# Swapping side chains on a minibinder for a DUF2190 family protein

The target is a DUF2190 family protein from Eubacteriales.

Target sequence: MAQVAFDEIGAVTATFLTTGTLKKGDVVEVSGEKTVGPCSDAGRFCGVALDVAADGAAAVQVGGFLRVKVSGEGVTPGRVSLVADGTGGVRKAAAGSGGSGGESGQECLVVSLSGKSAVILM

Starting minibinder sequence: SDEETRRRFFRELREVREIVRNLPDGTLSRVFGEALDILEERVKTSPAVTLQMLRRLRRALQQ

Backbone model:
């Protein structure tokens, strides 16, 4: 089954202004009205940047099947709670420990993995 | 109309579920079955977009 065939299926894309430095393929969070920015490690993300213009606008996919960069362990096909990894990718949200709750991740359906990337349905 | 779109979706969904059930990899079959369950919920509120997603998913599965 071809890996490339799944990314951007059913994409819901919008144009946002940007804060900070974003690159194509980075997960993003809302940082203001009609504006997105980089996600901190363990942060929530609202989508992935498909293209970032020099003038500070970005095309962001906020729905459908997203291709995201993956780091760490525990991201496997199926339902996985994901957080941003601080570098533009995602990682599995940590379970709670030490008397505080775990990370507040986003439950996504991981539908394929290829090296350091995955296709997810948000 | 939205009702016609939903009728098309469910007709095509049956076909795609059969494709998914017959995938040789049991993990893929399970995961894509879950994806189809998600689309079935979404068709209730977003018929046109959801039908588009189903059709593109079908194309991807048949490659």
């Amino acid at each position: 089954m071809a890996q490339v065939a799944f990314d951007e299926i059913g994409a819901v894309t919008a144009t946002f202004l940007t804060t900070g430095t974003l690159k194509k393929g980075d997960v993003v969070e809302v940082s203001g009205e009609k504006t997105v920015g980089p996600c901190s490690d363990a942060g929530r993300f609202c989508g992935v940047a498909l293209d970032v213009a020099a003038d500070g606008a970005a095309a962001v996919q906020v729905g459908g099947f997203l291709r995201v960069k993956v780091s760490g362990e525990g991201v496997t096909p199926g339902r996985v709670s994901l957080v941003a990894d601080g570098t533009g990718g995602v990682r599995k949200a940590a379970a709670g420990s030490g008397g505080s709750g775990g990370e507040s991740g986003q439950e996504c359906l991981v539908v394929s993995l290829s090296g350091k990337s995955a296709v997810i349905l948000m | 109309s939205d009702e016609e779109t939903r009728r098309r979706f469910f007709r095509e969904l049956r076909e795609v579920r059969e494709i998914v059930r017959n995938l040789p990899d049991g993990t893929l079959s399970r995961v894509f079955g879950e994806a189809l369950d998600i689309l079935e919920e979404r068709v209730k509120t977003s018929p046109a977009v959801t039908l588009q997603m189903l059709r593109r998913l079908r194309r991807a599965l048949q490659q």

All structures and binding outcomes here are computed predictions, not laboratory measurements.

## Helix 2 and the target's strands

Trial 1. With the starting design as the reference, in what direction, if any, would the binder swap Glu34Lys move binding?

Prediction: Downward. Glu34 forms a salt bridge with target Arg79 and rests on target Leu109. With lysine, the binder has no reliable placement, plausibly because two positive charges now face each other.

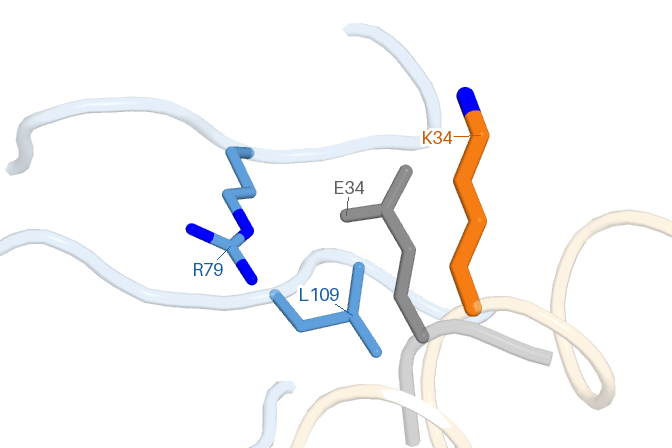
Glu34Lys beside target Arg79 and Leu109, with the old side chain gray, the new one orange and target residues blue. These views use one predicted model apiece and draw its polar contacts as dashes; a bond that most other predictions lack is treated as absent in the text.

Trial 2. Could you say whether Arg42Phe is a favourable swap for binding?

Prediction: No, unfavourable. Arg42 hydrogen-bonds to the backbone of target Met122. A phenyl ring cannot donate that bond, which may be why the modelled complex becomes uncertain.

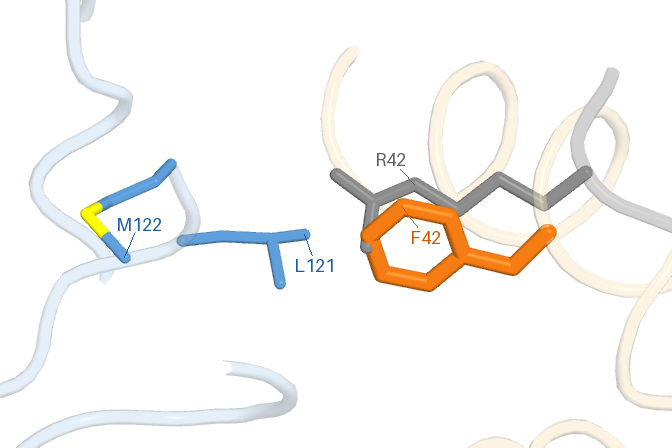
Arg42Phe near target Leu121 and Met122.

Trial 3. What is the expected affinity change for Ala35Asp?

Prediction: A decrease. Ala35 only grazes target Leu109 and Leu121, and the variant finds no dependable position. Burying a charge beside those leucines is probably costly.

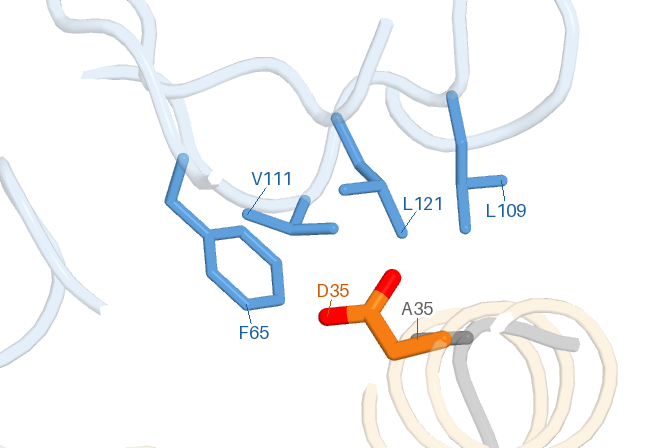
Ala35Asp laid onto the reference's pose, with target Phe65, Leu109, Val111 and Leu121.

Trial 4. For Arg42Thr, what is the direction of any change in binding?

Prediction: Downward; binding deteriorates, and the docking is unresolved. Threonine can form hydrogen bonds, but is probably too short to reach the backbone of target Met122 as arginine does.

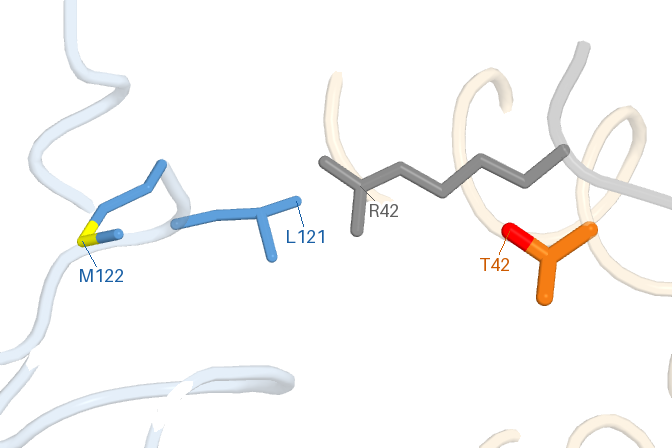
Arg42Thr near target Leu121 and Met122.

Trial 5. After Thr27Glu + Val31Tyr, how well does the binder bind?

Prediction: Probably less well than before. Thr27 brushes target Pro77, while Val31 nestles against target Pro77, Leu109 and Val111. The variant cannot be placed with confidence, and this pair alone cannot separate added charge from added bulk.

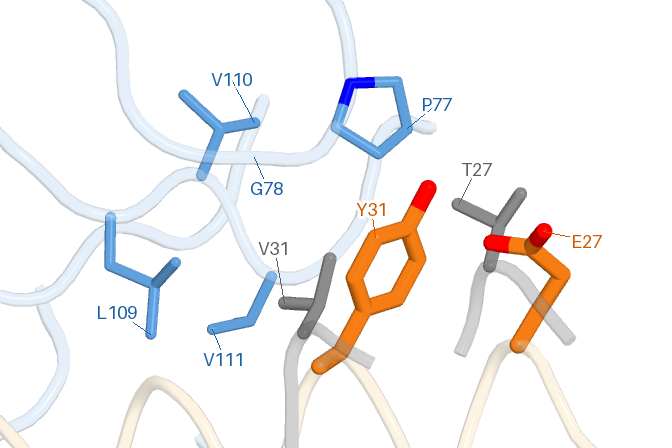
Thr27Glu + Val31Tyr by target Pro77, Leu109 and Val111.

Trial 6. Does the binder bind better with Ile38Met?

Prediction: No, worse. Ile38 lies against target Leu109 and Leu121, whereas methionine leaves the arrangement in doubt. Both are hydrophobic, so the compact, branched shape may matter.

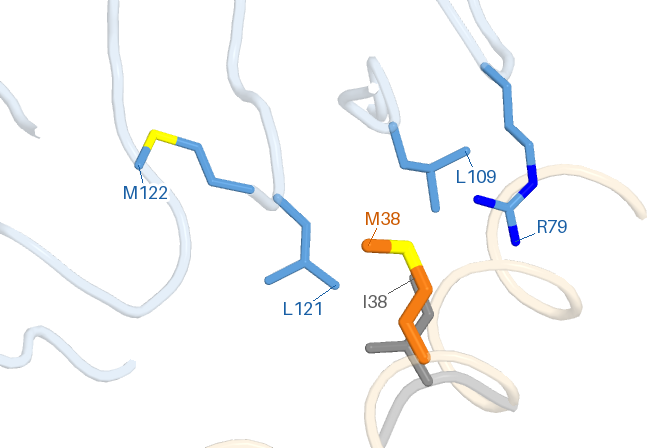
Ile38Met among target Arg79, Leu109, Leu121 and Met122.

## The hydrophobic face of helices 2 and 3

Trial 7. In what direction, if any, would Leu57Trp move binding?

Prediction: Downward. Leu57, on helix 3, leans on target Phe6. No trustworthy complex emerges with tryptophan, whose double ring may need more room than this spot offers.

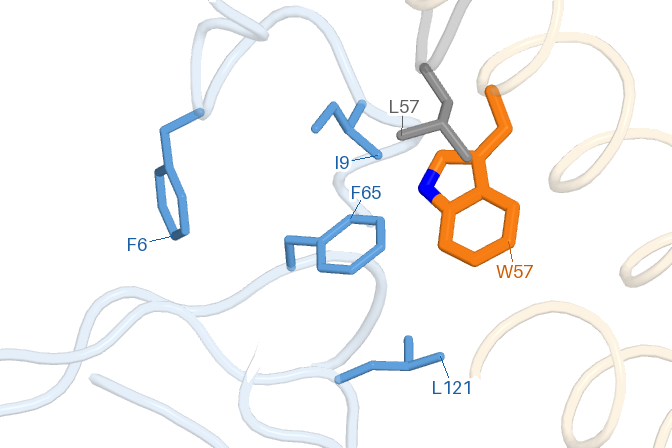
Leu57Trp with target Phe6, Ile9, Phe65 and Leu121.

Trial 8. Is Val31Tyr on its own a favourable swap?

Prediction: No, unfavourable. Valine's fit against target Pro77, Leu109 and Val111 gives way to an uncertain placement, suggesting that tyrosine is too large. This swap could account for the setback in trial 5, leaving the effect of Thr27Glu unknown.

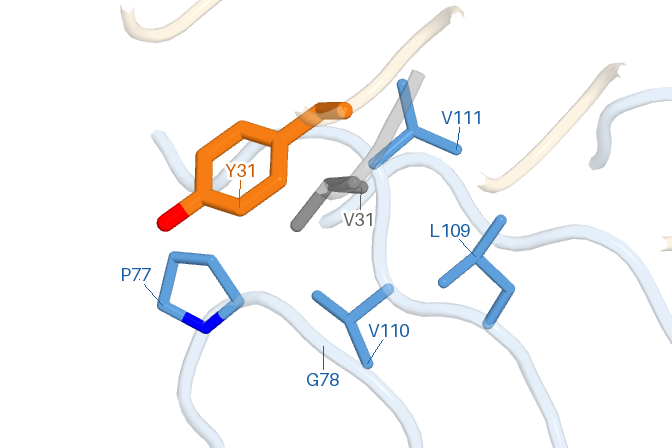
Val31Tyr by target Pro77, Leu109 and Val111.

Trial 9. What is the expected affinity change for Ile38Trp?

Prediction: A decrease. Isoleucine sits on target Leu109 and Leu121, but the tryptophan variant has no well-defined binding position. As with methionine, a longer hydrophobic side chain seems to fit poorly. The starting design remains the reference.

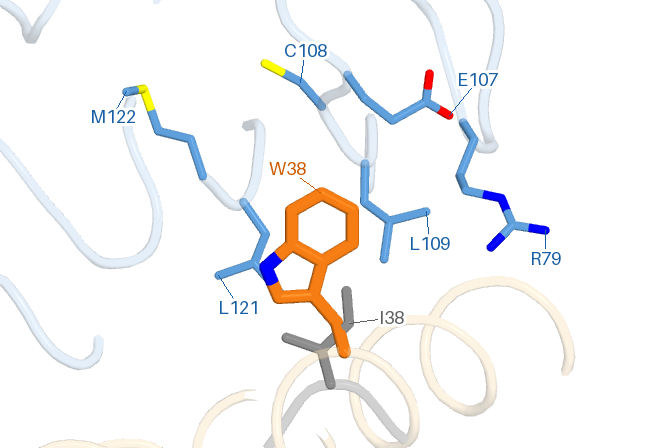
Ile38Trp among target Arg79, Leu109, Leu121 and Met122.

## Helix 3 and the target loop around Gly10

Trial 10. For Val49His, what is the direction of any change in binding?

Prediction: Upward; binding improves greatly. Val49 makes no lasting contact with the target. Histidine reaches target Gly10, lying against it and hydrogen-bonding to its backbone. Glycine has no side chain to shield its backbone, which probably makes it a good partner for a polar ring. This variant becomes the reference.

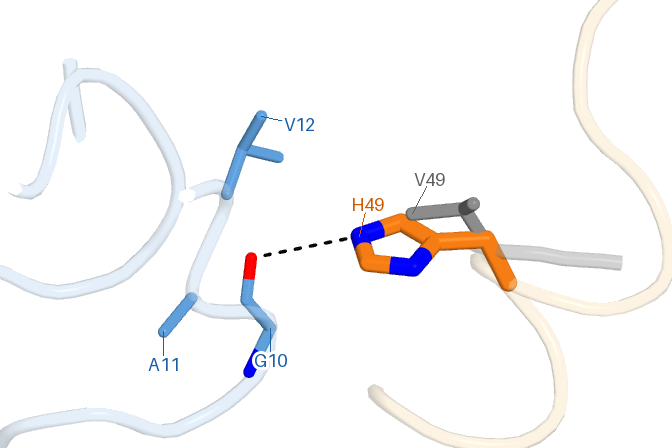
Val49His beside target Gly10, Ala11 and Val12.

Trial 11. After Arg56Gln, how well does the binder bind?

Prediction: Probably better than before. Glutamine keeps arginine's contact with target Ile9 and adds a hydrogen bond to the backbone of target Gly10. Binder Leu57 now meets target Ile9 too. The shorter, neutral amide seems better matched to this loop, and the swap joins the reference.

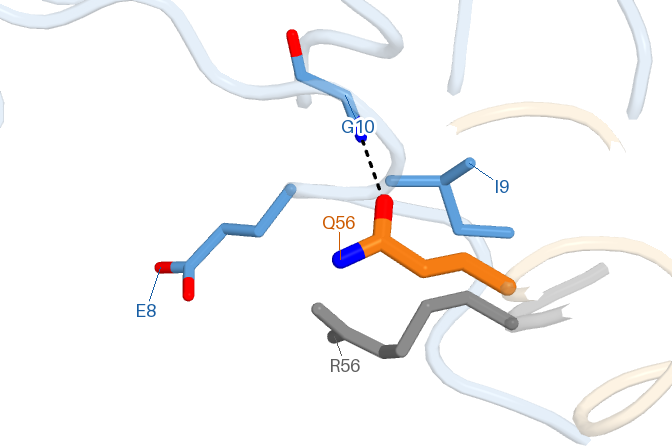
Arg56Gln beside target Glu8, Ile9 and Gly10.

Trial 12. Does the binder bind better with Glu34Leu + Gln56Leu?

Prediction: No, far worse, with no convincing docked arrangement. Leucine can reproduce neither Glu34's salt bridge to target Arg79 nor Gln56's hydrogen bond to target Gly10. Because both go together, this trial cannot divide the cost between them.

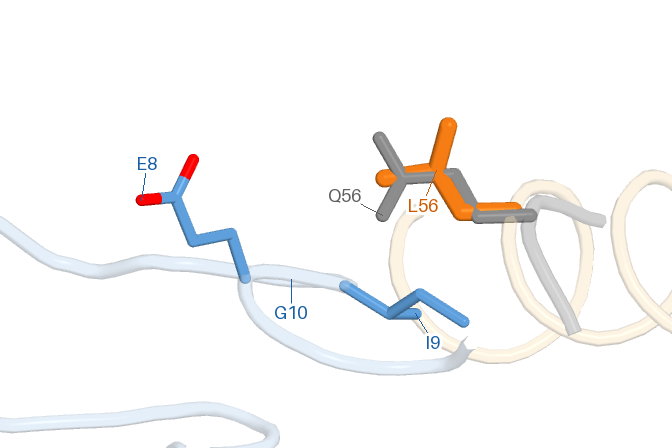
The Gln56Leu swap beside target Glu8, Ile9 and Gly10.

## Around target Phe6 and Phe65

Trial 13. In what direction, if any, would Ile38Leu + Met53Phe move binding?

Prediction: No direction; it stays about level. At position 38, leucine keeps target Leu121 but loses Arg79 and Leu109. At position 53, phenylalanine keeps target Gly10 and Phe65 and adds Ile9, Gly64 and Leu121. Other contacts shift, with binder Leu57 trading target Phe6 for Phe65. Gains and losses may cancel, and the reference stands.

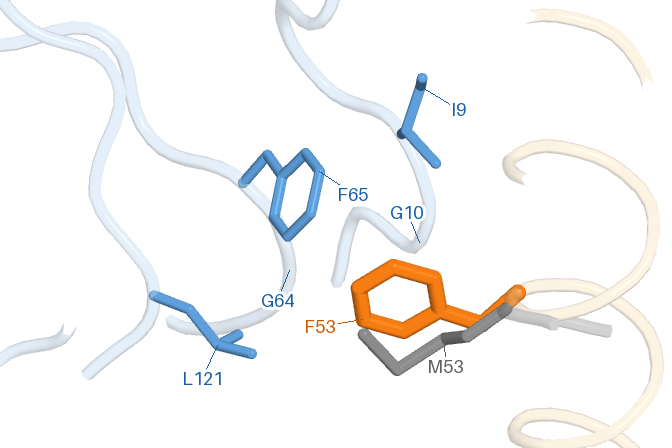
The Met53Phe swap among target Ile9, Gly10, Gly64, Phe65 and Leu121.

Trial 14. Could you say whether Phe32Met + Leu39Phe favours binding?

Prediction: Yes, it is favourable. Met32 touches target Phe6 and Val111, as Phe32 does. Leu39 has no consistent target partner, whereas Phe39 reaches target Phe65. Binder Leu28 gains target Phe6 and binder His49 gains target Val12, while binder Met53 loses target Phe65. The new aromatic pairing may help, but neither swap is tested alone. Both enter the reference.

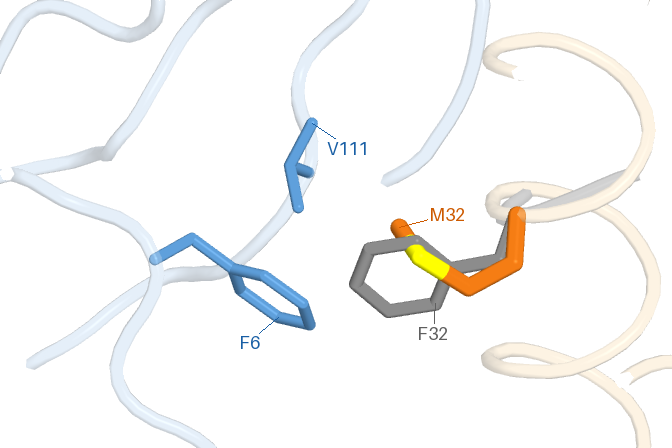
The Phe32Met swap with target Phe6 and Val111.

Trial 15. What is the expected affinity change for Met32Trp?

Prediction: None to speak of. Tryptophan retains target Phe6 and Val111 and adds Phe65, while binder Leu28 loses target Phe6. Position 32 appears to tolerate hydrophobic side chains of several sizes. The reference keeps methionine.

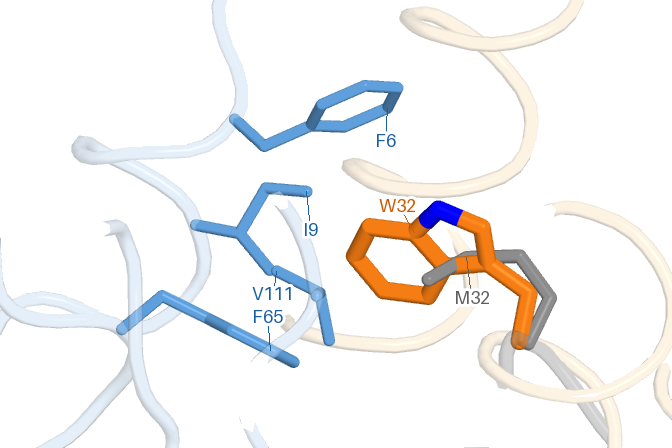
Met32Trp with target Phe6, Ile9, Phe65 and Val111.

Trial 16. For Gln56Met + Leu57Asn, what is the direction of any change in binding?

Prediction: Downward; binding deteriorates sharply. Met56 still touches target Ile9 but lacks the hydrogen bond to target Gly10. Asn57 keeps target Phe6 and Ile9 and adds Phe65, putting a polar amide among hydrophobic groups. Binder Met32 also loses target Val111. The missing bond, the poorly matched amide or both could be responsible.

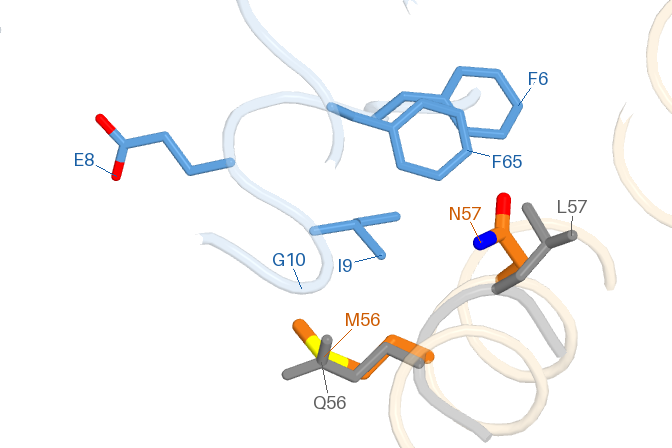
Gln56Met + Leu57Asn near target Phe6, Ile9, Gly10 and Phe65.

## Around target Leu109 and Leu121

Trial 17. After Glu34Met, how well does the binder bind?

Prediction: Probably about as well as before. Methionine gives up the salt bridge yet lies against target Arg79 and Leu109, so packing can apparently stand in for the charge pair. This casts suspicion on Gln56Leu in trial 12, although leucine at 34 may behave differently. The reference keeps glutamate.

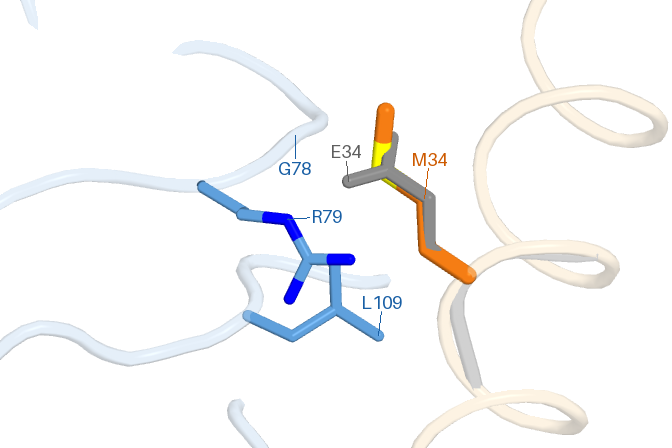
Glu34Met beside target Gly78, Arg79 and Leu109.

Trial 18. Does the binder bind better with Arg42Leu?

Prediction: No, worse. In this reference, Arg42 rests on target Leu121 and hydrogen-bonds to the backbone of target Met122. Leucine holds neither contact, though binder Phe39 picks up target Leu121. Together with the phenylalanine and threonine variants, this suggests a need for both reach and a hydrogen-bond donor.

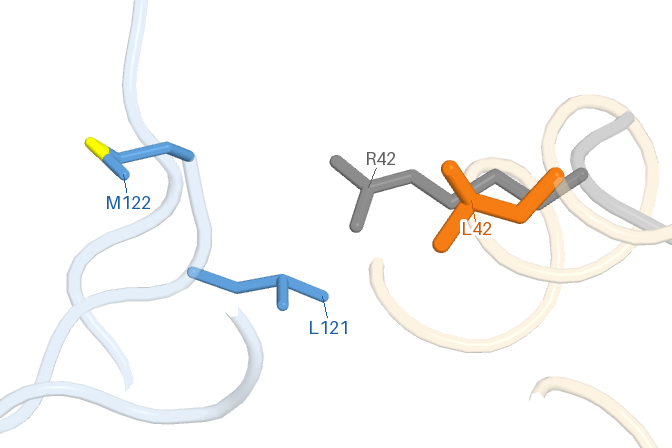
Arg42Leu near target Leu121 and Met122.

Trial 19. In what direction, if any, would Ala35Leu move binding?

Prediction: Downward. Alanine only skims target Leu109, while leucine presses on it and on target Phe65. However, binder Phe39 loses target Phe65, and binder Leu28 and Leu61 lose target Phe6. The extra bulk probably disturbs the surrounding fit.

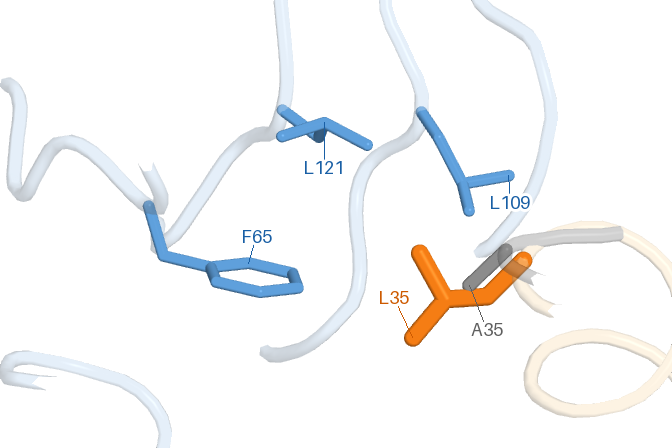
Ala35Leu with target Phe65, Leu109 and Leu121.

## The whole interface

The best design of the series carries Phe32Met + Leu39Phe + Val49His + Arg56Gln. It is predicted to bind far better than the start, with a confidently modelled interface.

Its sequence: SDEETRRRFFRELREVREIVRNLPDGTLSRVMGEALDIFEERVKTSPAHTLQMLRQLRRALQQ

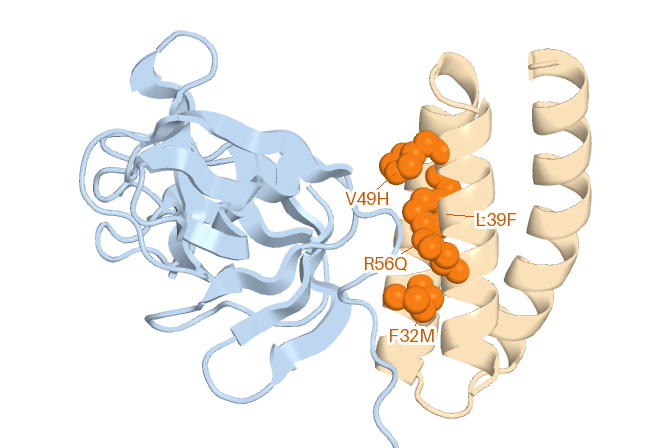
The final complex, with the target pale blue, the binder pale orange and side chains that differ from the start as orange spheres.

The predictions favour a closely fitted hydrophobic face supported by hydrogen bonds to the target's backbone. Binder His49 and Gln56 supply those bonds at target Gly10, and the long binder Arg42 does so at target Met122.

On the hydrophobic face, they favour compact, branched Val31 and Ile38 against the target patch of Pro77, Leu109, Val111 and Leu121, with a small alanine at binder position 35. Binder Met32 and Leu57 cover target Phe6, binder Met53 lies along target Ile9 and Gly10, and binder Phe39 meets target Phe65. There is some freedom at position 32, which accepts tryptophan, and at 34, which accepts glutamate or methionine.

The predictions argue against a positive charge at binder position 34, large rings at 31, 38 or 57, methionine at 38, charge or bulk at 35, and shorter or nonpolar replacements for Arg42. Hydrophobic replacements for Gln56 also look risky, though that evidence comes only from paired swaps.